Client: The target's only tryptophan sits on a helix beside an arginine, at the site my nanobody faces. The target is an ArnR1-like winged helix-turn-helix protein from Sulfolobaceae.

Target sequence: MSKNLYPIHYLEVLKEIEKGEKSFTELREITKLDRNKLWRALTRLQLDGLIQKAGEGRNEKYRITEKGREYLKQLKELVMA

Starting nanobody: QVQLQESGGGLVQAGGSLRLSCAASGSSFSINAAGWYRQAPGKEREFVAAIQNKEPGQYADSVKGRFTISRDNAKNTVYLQMNSLKPEDTAVYYCAVILGGSSGKLYWGQGTQVTVSS

Here is the predicted structure of the unmutated complex.
């Protein structure tokens, strides 16, 4: 269980990736975050193991990990409790 | 195989400074992203700092203004300058890196002990 409380826009990014693999460009279009904010969120989420890169070069996308799914599940349970 | 070698830990008095290093070897790919995490006895691992490419570093609130993450891509090394150390900074510090290339694989160091005495 992660003890970090992420900024809201990090959680928005993670939730979008949970819906399916997304490229950096797709995430910018969906979230409307500037490049620096999105890049920082993706870096932190990757280093924390909640997402990982998939594919190569122009086909690189971000996918959620099992740890990322568990984090979102636990966050929903905390709010519902 | 990729190996991370952490160094620079040790015992220091409160108010002192330490510089941690994390050198990546065994790969031709450069570090894309790196971070430092710490774990005190009986506590969960917590985020300390992260850096990517040429962007400014990210920091946990508890260390902002005191710690600075940096890197030297020519040496494939990441640093954590820790100033104004407090006893609550006592922990094992772990380096984590993501190397370039197709996999984006995450690697962890074995940790280096930092002990801050009052």
């Amino acid at each position: 269980m992660s003890k970090n409380l992420y900024p809201i826009h990090y959680l928005e990014v993670l939730k979008e990736i949970e819906k399916g693999e997304k490229s950096f460009t797709e995430l910018r279009e969906i979230t409307k975050l500037d490049r620096n904010k999105l890049w920082r969120a993706l870096t932190r989420l990757q280093l924390d193991g909640l997402i990982q890169k998939a594919g190569e070069g122009r086909n690189e996308k971000y996918r959620i990990t099992e740890k990322g799914r568990e984090y979102l599940k636990q966050l929903k349970e905390l709010v519902m409790a | 195989q990729v190996q991370l070698q952490e160094s620079g830990g040790g015992l220091v008095q409160a108010g002192g400074s330490l510089r941690l290093s994390c050198a990546a070897s065994g790969s031709s790919f450069s570090i894309n992203a790196a971070g430092w995490y710490r774990q005190a006895p009986g506590k969960e691992r917590e985020f300390v700092a992260a850096i990517q490419n040429k962007e400014p570093g990210q920091y946990a609130d508890s260390v902002k203004g005191r710690f600075t993450i940096s890197r030297d891509n020519a040496k494939n090394t990441v640093y954590l300058q820790m100033n104004s150390l407090k006893p609550e900074d006592t922990a094992v510090y772990y380096c984590a890196v993501i190397l370039g290339g197709s996999s984006g694989k995450l690697y962890w160091g074995q940790g280096t002990q930092v002990t801050v005495s009052s």

Consultant: The structures and binding effects here are computed, not measured, and may be mistaken. Numbering is sequential along each chain. Initially, framework residues Tyr37 and Phe47 meet target Leu47, Asp48 and Arg44. CDR2 lies along the helix carrying target Trp39 and Arg40, while CDR3 reaches target Gln46, Leu47 and Glu56.

Client: What is the predicted net effect of G57L with L106K?

Consultant: A net loss. Gly57 in CDR2 grazes target Arg40, and Leu106 in CDR3 grazes target Gln46 and Leu47. The mutant has no reliable pose, so contacts cannot show which change is responsible.

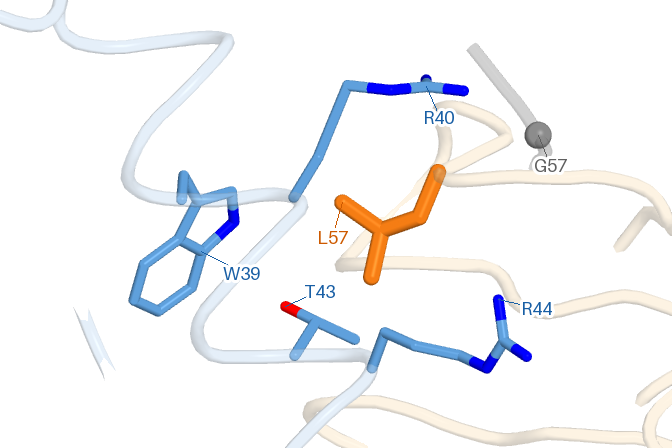
G57L overlaid on the earlier pose near target Trp39 and Arg40, with the old side chain gray, the new orange and target residues blue. The close-ups each come from a single predicted structure, whose polar contacts are dashed; the text counts only contacts that most of the models share.

Client: Does G57Y with Q58Y and S102N retain, exceed or fall short of the running best's predicted binding?

Consultant: It falls short, and its placement is uncertain. Gln58 in CDR2 hydrogen-bonds to target Tyr10 and the Arg40 backbone, while Ser102 in CDR3 rests on target Glu56. Two neighboring tyrosines may be too bulky here.

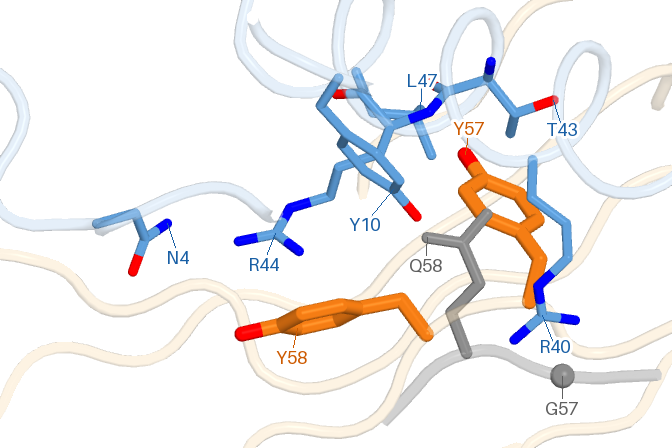
Q58Y and G57Y overlaid on the earlier pose, near target Tyr10, Arg40 and Arg44.

Client: Does Q58D with G104S sacrifice strength?

Consultant: No, predicted strength improves, making this the running best. Asp58 keeps the hydrogen bond to target Tyr10, and its negative charge adds a salt bridge to Arg40. In CDR3, Ser104 brushes target Gln52 and Lys53, where glycine had no steady contact. Binder Leu106 settles onto target Leu47 and Ser102 bonds to target Glu56, although Pro56 loses its backbone bond to Arg40. Either change could contribute.

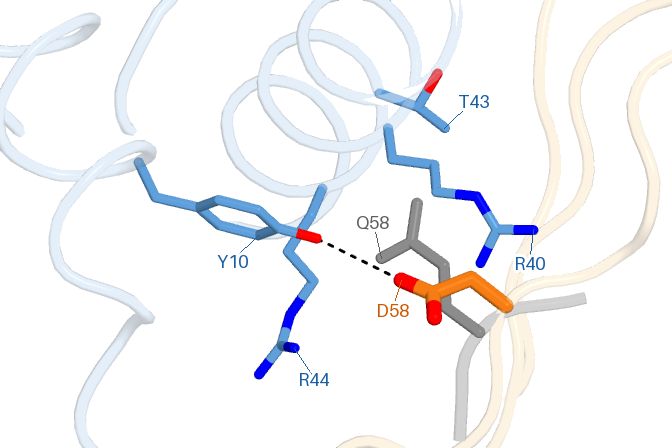
Q58D with target Tyr10, Arg40, Thr43 and Arg44.

Client: Would G35I with G57W make a better or worse binder?

Consultant: A far worse one, by prediction, with no dependable pose. Gly35 in CDR1 lies just within reach of target Leu47, as Gly57 does of Arg40. These glycines may occupy spaces too tight for large replacements.

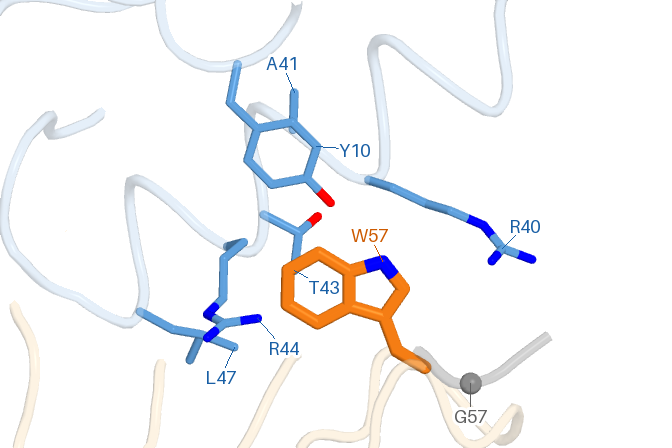
G57W with target Tyr10, Arg40 and Arg44.

Client: What net effect is expected from G35Y with S103L?

Consultant: A large loss, and no convincing complex. Ser103 in CDR3 only skims target Lys53. Since both mutants replacing Gly35 fare badly, I suspect crowding near target Leu47, though neither isolates that change.

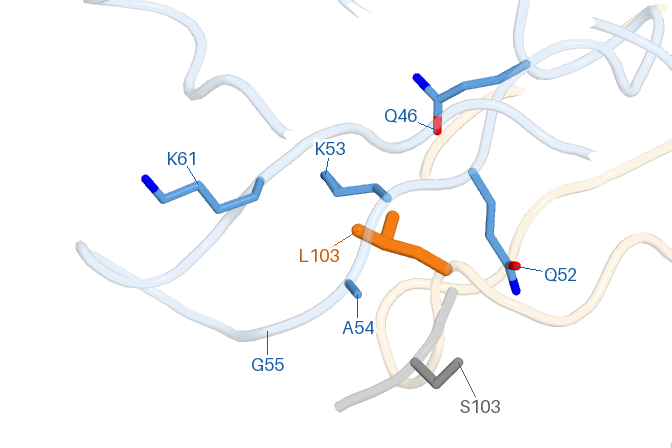
S103L overlaid on the earlier pose, near target Gln52, Lys53 and Ala54.

Client: How does G101H with S104Y measure up to the running best?

Consultant: It roughly retains the predicted binding and is not carried forward. In CDR3, His101 leans on target Glu56, which glycine hardly reached. Tyr104 rests on target Lys53 and bonds to Gln52 through its backbone. However, binder Asp58 loses its salt bridge, perhaps offsetting those additions.

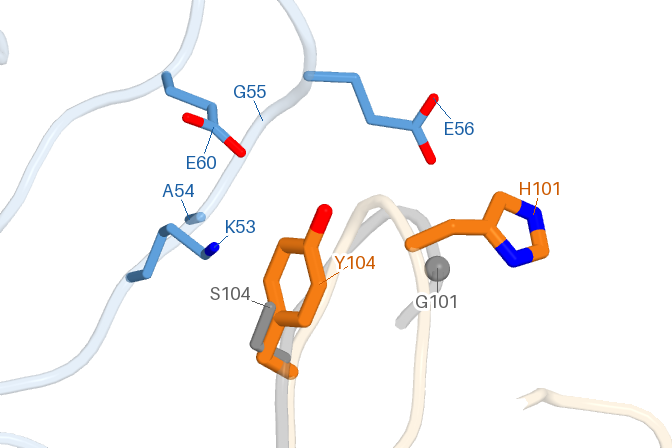
S104Y and G101H with target Lys53, Gly55 and Glu56.

Client: Is strength sacrificed with G57D and G101N?

Consultant: Yes, predicted strength drops sharply. Asp57 gains a backbone hydrogen bond to target Arg40 but no salt bridge, and Asn101 loses glycine's faint contact with target Gly55 and Glu56. That hardly explains so large a fall. Possibly the loops need glycine's flexibility.

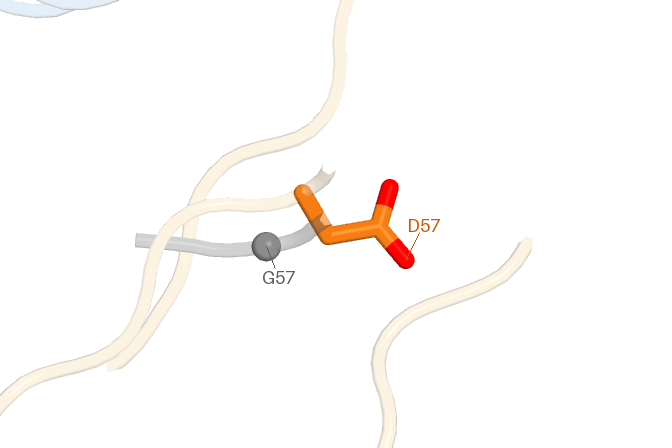
G57D, with no target residue near enough to be drawn.

Client: Is N32S with D58A better or worse?

Consultant: Worse, the prediction says. Ala58 still touches target Arg40, but a methyl group can supply neither the salt bridge nor the hydrogen bond to Tyr10. Ser32 in CDR1 loses a marginal contact with target Lys53. New bonds from binder Glu55 to target Trp39 and from Ser104 to Lys53 apparently fail to compensate.

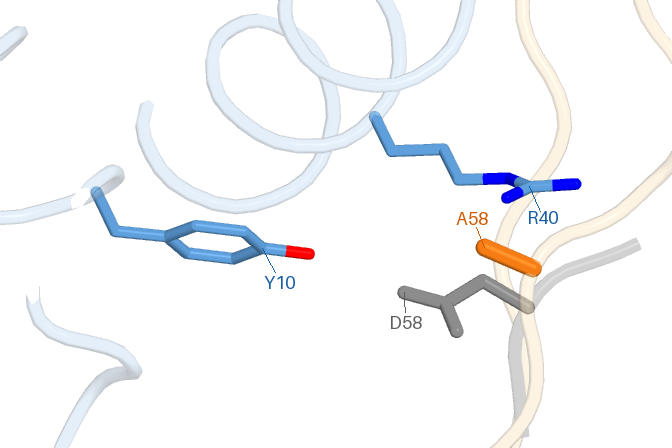
D58A with target Tyr10 and Arg40.

Client: What is the net effect of Q52P with E55G, both in CDR2?

Consultant: A predicted gain, so this becomes the running best. Pro52 gives up glutamine's hydrogen bond to target Thr43 but keeps touching Thr43 and Trp39. Position 55 remains only just in contact with target Asn36. Binder Lys54 now lies against Trp39, Pro56 meets Asn36, and framework Glu44 pairs with target Lys3, although Asp58 loses its salt bridge. Rigid proline and flexible glycine may together shape the loop to fit the helix.

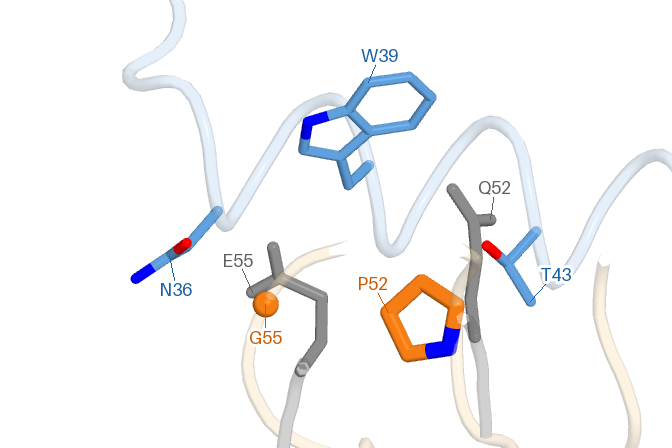
Q52P and E55G with target Asn36, Trp39 and Thr43.

Client: Does G57T with S102K and S103I exceed the running best?

Consultant: It does in the prediction, and takes its place. Lys102 trades serine's packing on target Glu56 for a backbone-to-backbone hydrogen bond with target Gly55. Ile103 lightly touches target Gln52, Lys53, Ala54 and Arg63, where serine had no steady contact. Thr57 merely grazes Arg40, so glycine is not essential there. Binder Pro56 gains contact with Arg40, while Pro52 leaves Trp39 and the Glu44 salt bridge goes. A closer CDR3 fit along the target's strand is plausible, but the three changes are not separated.

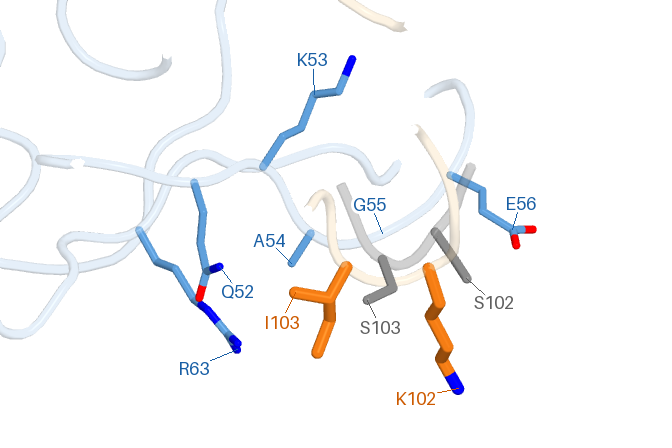
S102K and S103I with target Gln52, Lys53, Gly55, Glu56 and Arg63.

Client: Does A34V with G35N and D58F cost strength?

Consultant: Yes, the expected loss is large, and the pose is unresolved. Asp58 has its salt bridge to target Arg40 again in the running best, and phenylalanine cannot form one. The two CDR1 changes also add bulk at positions bordering target Leu47.

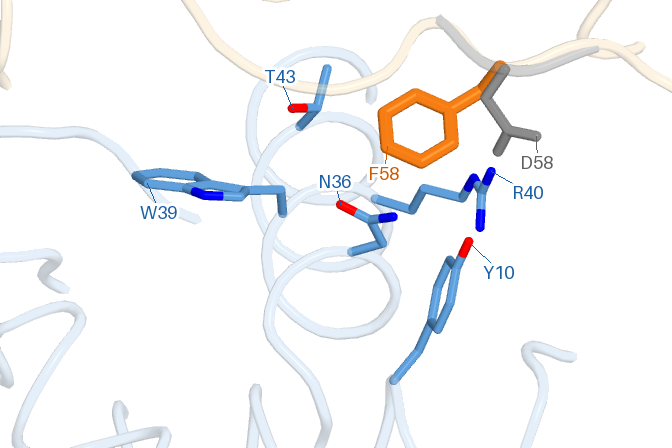
D58F overlaid on the earlier pose, near target Tyr10, Trp39 and Arg40.

Client: Would P56E with L106K bind better or worse?

Consultant: It is predicted to bind worse, despite new polar contacts. Binder Pro56 rests on target Asn36 and Arg40; glutamate hydrogen-bonds to the first and forms a salt bridge with the second. Lys106 keeps leucine's contact with target Leu47 and bonds to its backbone. Losing proline's rigidity, or placing a charge against a nonpolar side chain, may cost more than those bonds return.

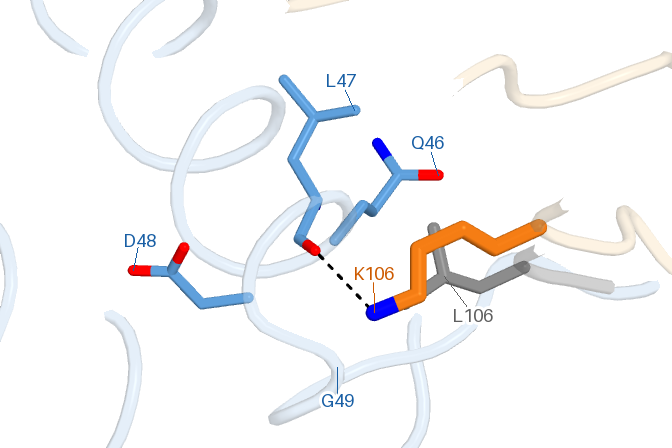
L106K with target Gln46, Leu47, Asp48 and Gly49.

Client: And the net effect of N32T with S104N?

Consultant: Essentially none is predicted, so the running best stays. Thr32 drops faint contacts with target Gln46 and Lys53. By now Ser104 bonds through its backbone to target Gln52 and Lys53, and through its side chain to the Lys53 backbone. Asn104 keeps the first two bonds and swaps the third for packing, suggesting the backbone matters most.

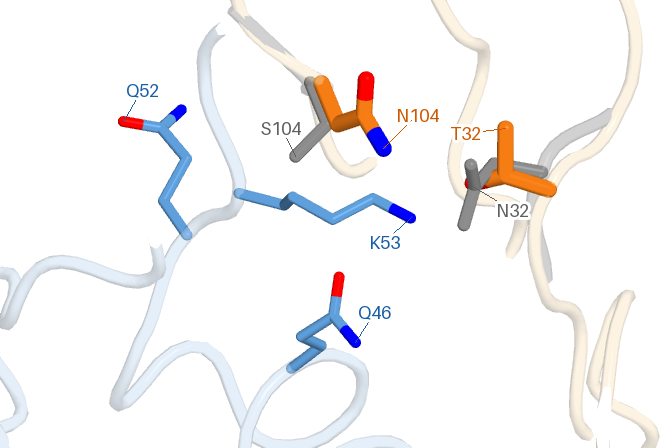
S104N and N32T with target Gln46, Gln52 and Lys53.

Client: Does P56W with A96W and I98T retain the running best's binding?

Consultant: It falls far short in the prediction, with no trustworthy pose. In CDR3, Ile98 covers target Gln46 and Leu47, and Ala96 borders Leu47. Threonine offers less nonpolar surface, while tryptophans could crowd Leu47 and Pro56's place beside target Asn36 and Arg40.

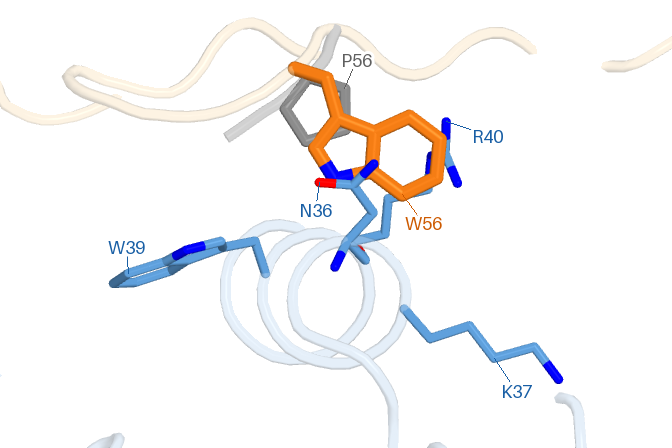
P56W overlaid on the earlier pose, near target Asn36, Trp39 and Arg40.

Client: Do P52Y, D58S and S104D together sacrifice strength?

Consultant: Yes, a great deal by prediction, and the nanobody shifts position. Tyr52 meets target Leu5 and Leu75 instead of proline's partner, Thr43. Ser58 and Asp104 have no steady contacts, so the Arg40 salt bridge and the strand bonds disappear. Binder Lys54 also leaves target Trp39.

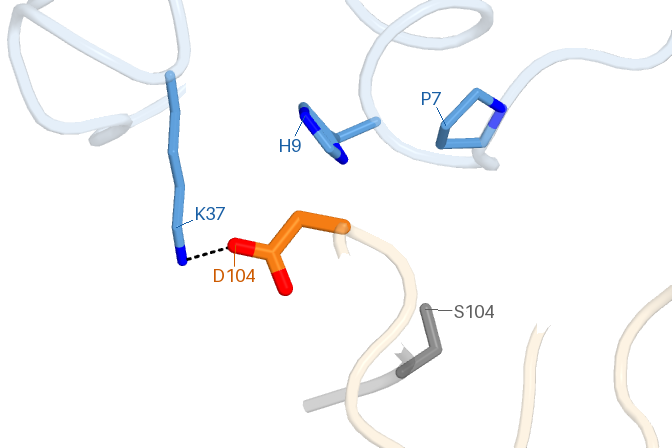
S104D, with the old binder overlaid on the new pose, near target Pro7, His9 and Lys37.

Client: Is P52Y with K102R a better or worse binder?

Consultant: Far worse, as modelled, and again displaced. Tyr52 spreads over target Arg40, Thr43 and Arg44, while Arg102 loses the backbone bond to target Gly55. Binder Asp58 pairs with Arg44, and Tyr37 gains bonds to the target backbone, but Lys54 leaves Trp39 and Pro56 leaves Asn36. Both Tyr52 mutants shift, suggesting that the ring is too large for proline's place.

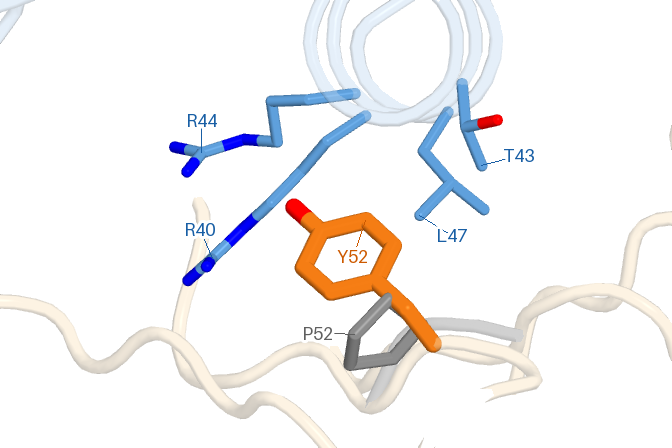
P52Y, with the old binder overlaid on the new pose, near target Arg40, Thr43 and Arg44.

Client: Which design comes out best overall?

Consultant: The one combining Q52P, E55G, G57T, Q58D, S102K, S103I and G104S. It is predicted to bind far better than the start, with a confidently modelled interface.

Final sequence: QVQLQESGGGLVQAGGSLRLSCAASGSSFSINAAGWYRQAPGKEREFVAAIPNKGPTDYADSVKGRFTISRDNAKNTVYLQMNSLKPEDTAVYYCAVILGGKISKLYWGQGTQVTVSS

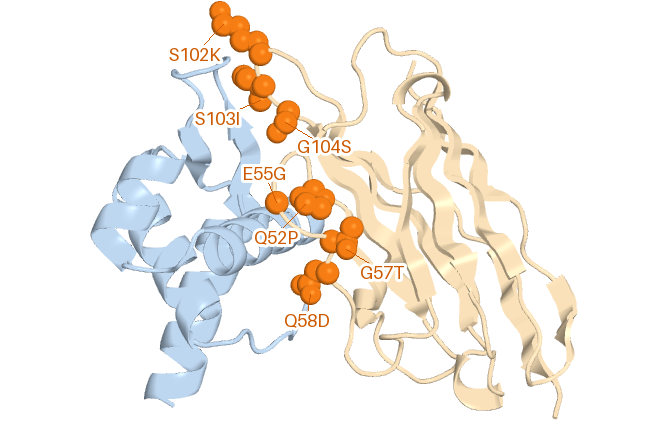
The final complex, with the target pale blue, the binder pale orange and side chains that differ from the start as orange spheres.

Client: So what does this target want from a binder?

Consultant: Along its helix, the predictions favor aspartate at binder position 58 for target Arg40, compact prolines at 52 and 56 against Thr43, Asn36 and Arg40, and Lys54 lying on Trp39. Target Leu47 suits nonpolar cover from binder Ile98, Leu106 and Tyr37, with Tyr37 also bonding to Asp48 and Phe47 resting on Arg44. Farther along, they favor CDR3 backbone bonds from 102 and 104 to target Gly55, Gln52 and Lys53, with serine or asparagine at 104.

They disfavor mutants that replace binder Gly35 or Asp58, or carry tyrosine at 52, lysine at 106, or a large or acidic residue at 57. Those changes all come in combinations, so individual blame is uncertain. Extra polar contacts alone do not ensure better predicted binding; keeping the loops seated appears to matter more.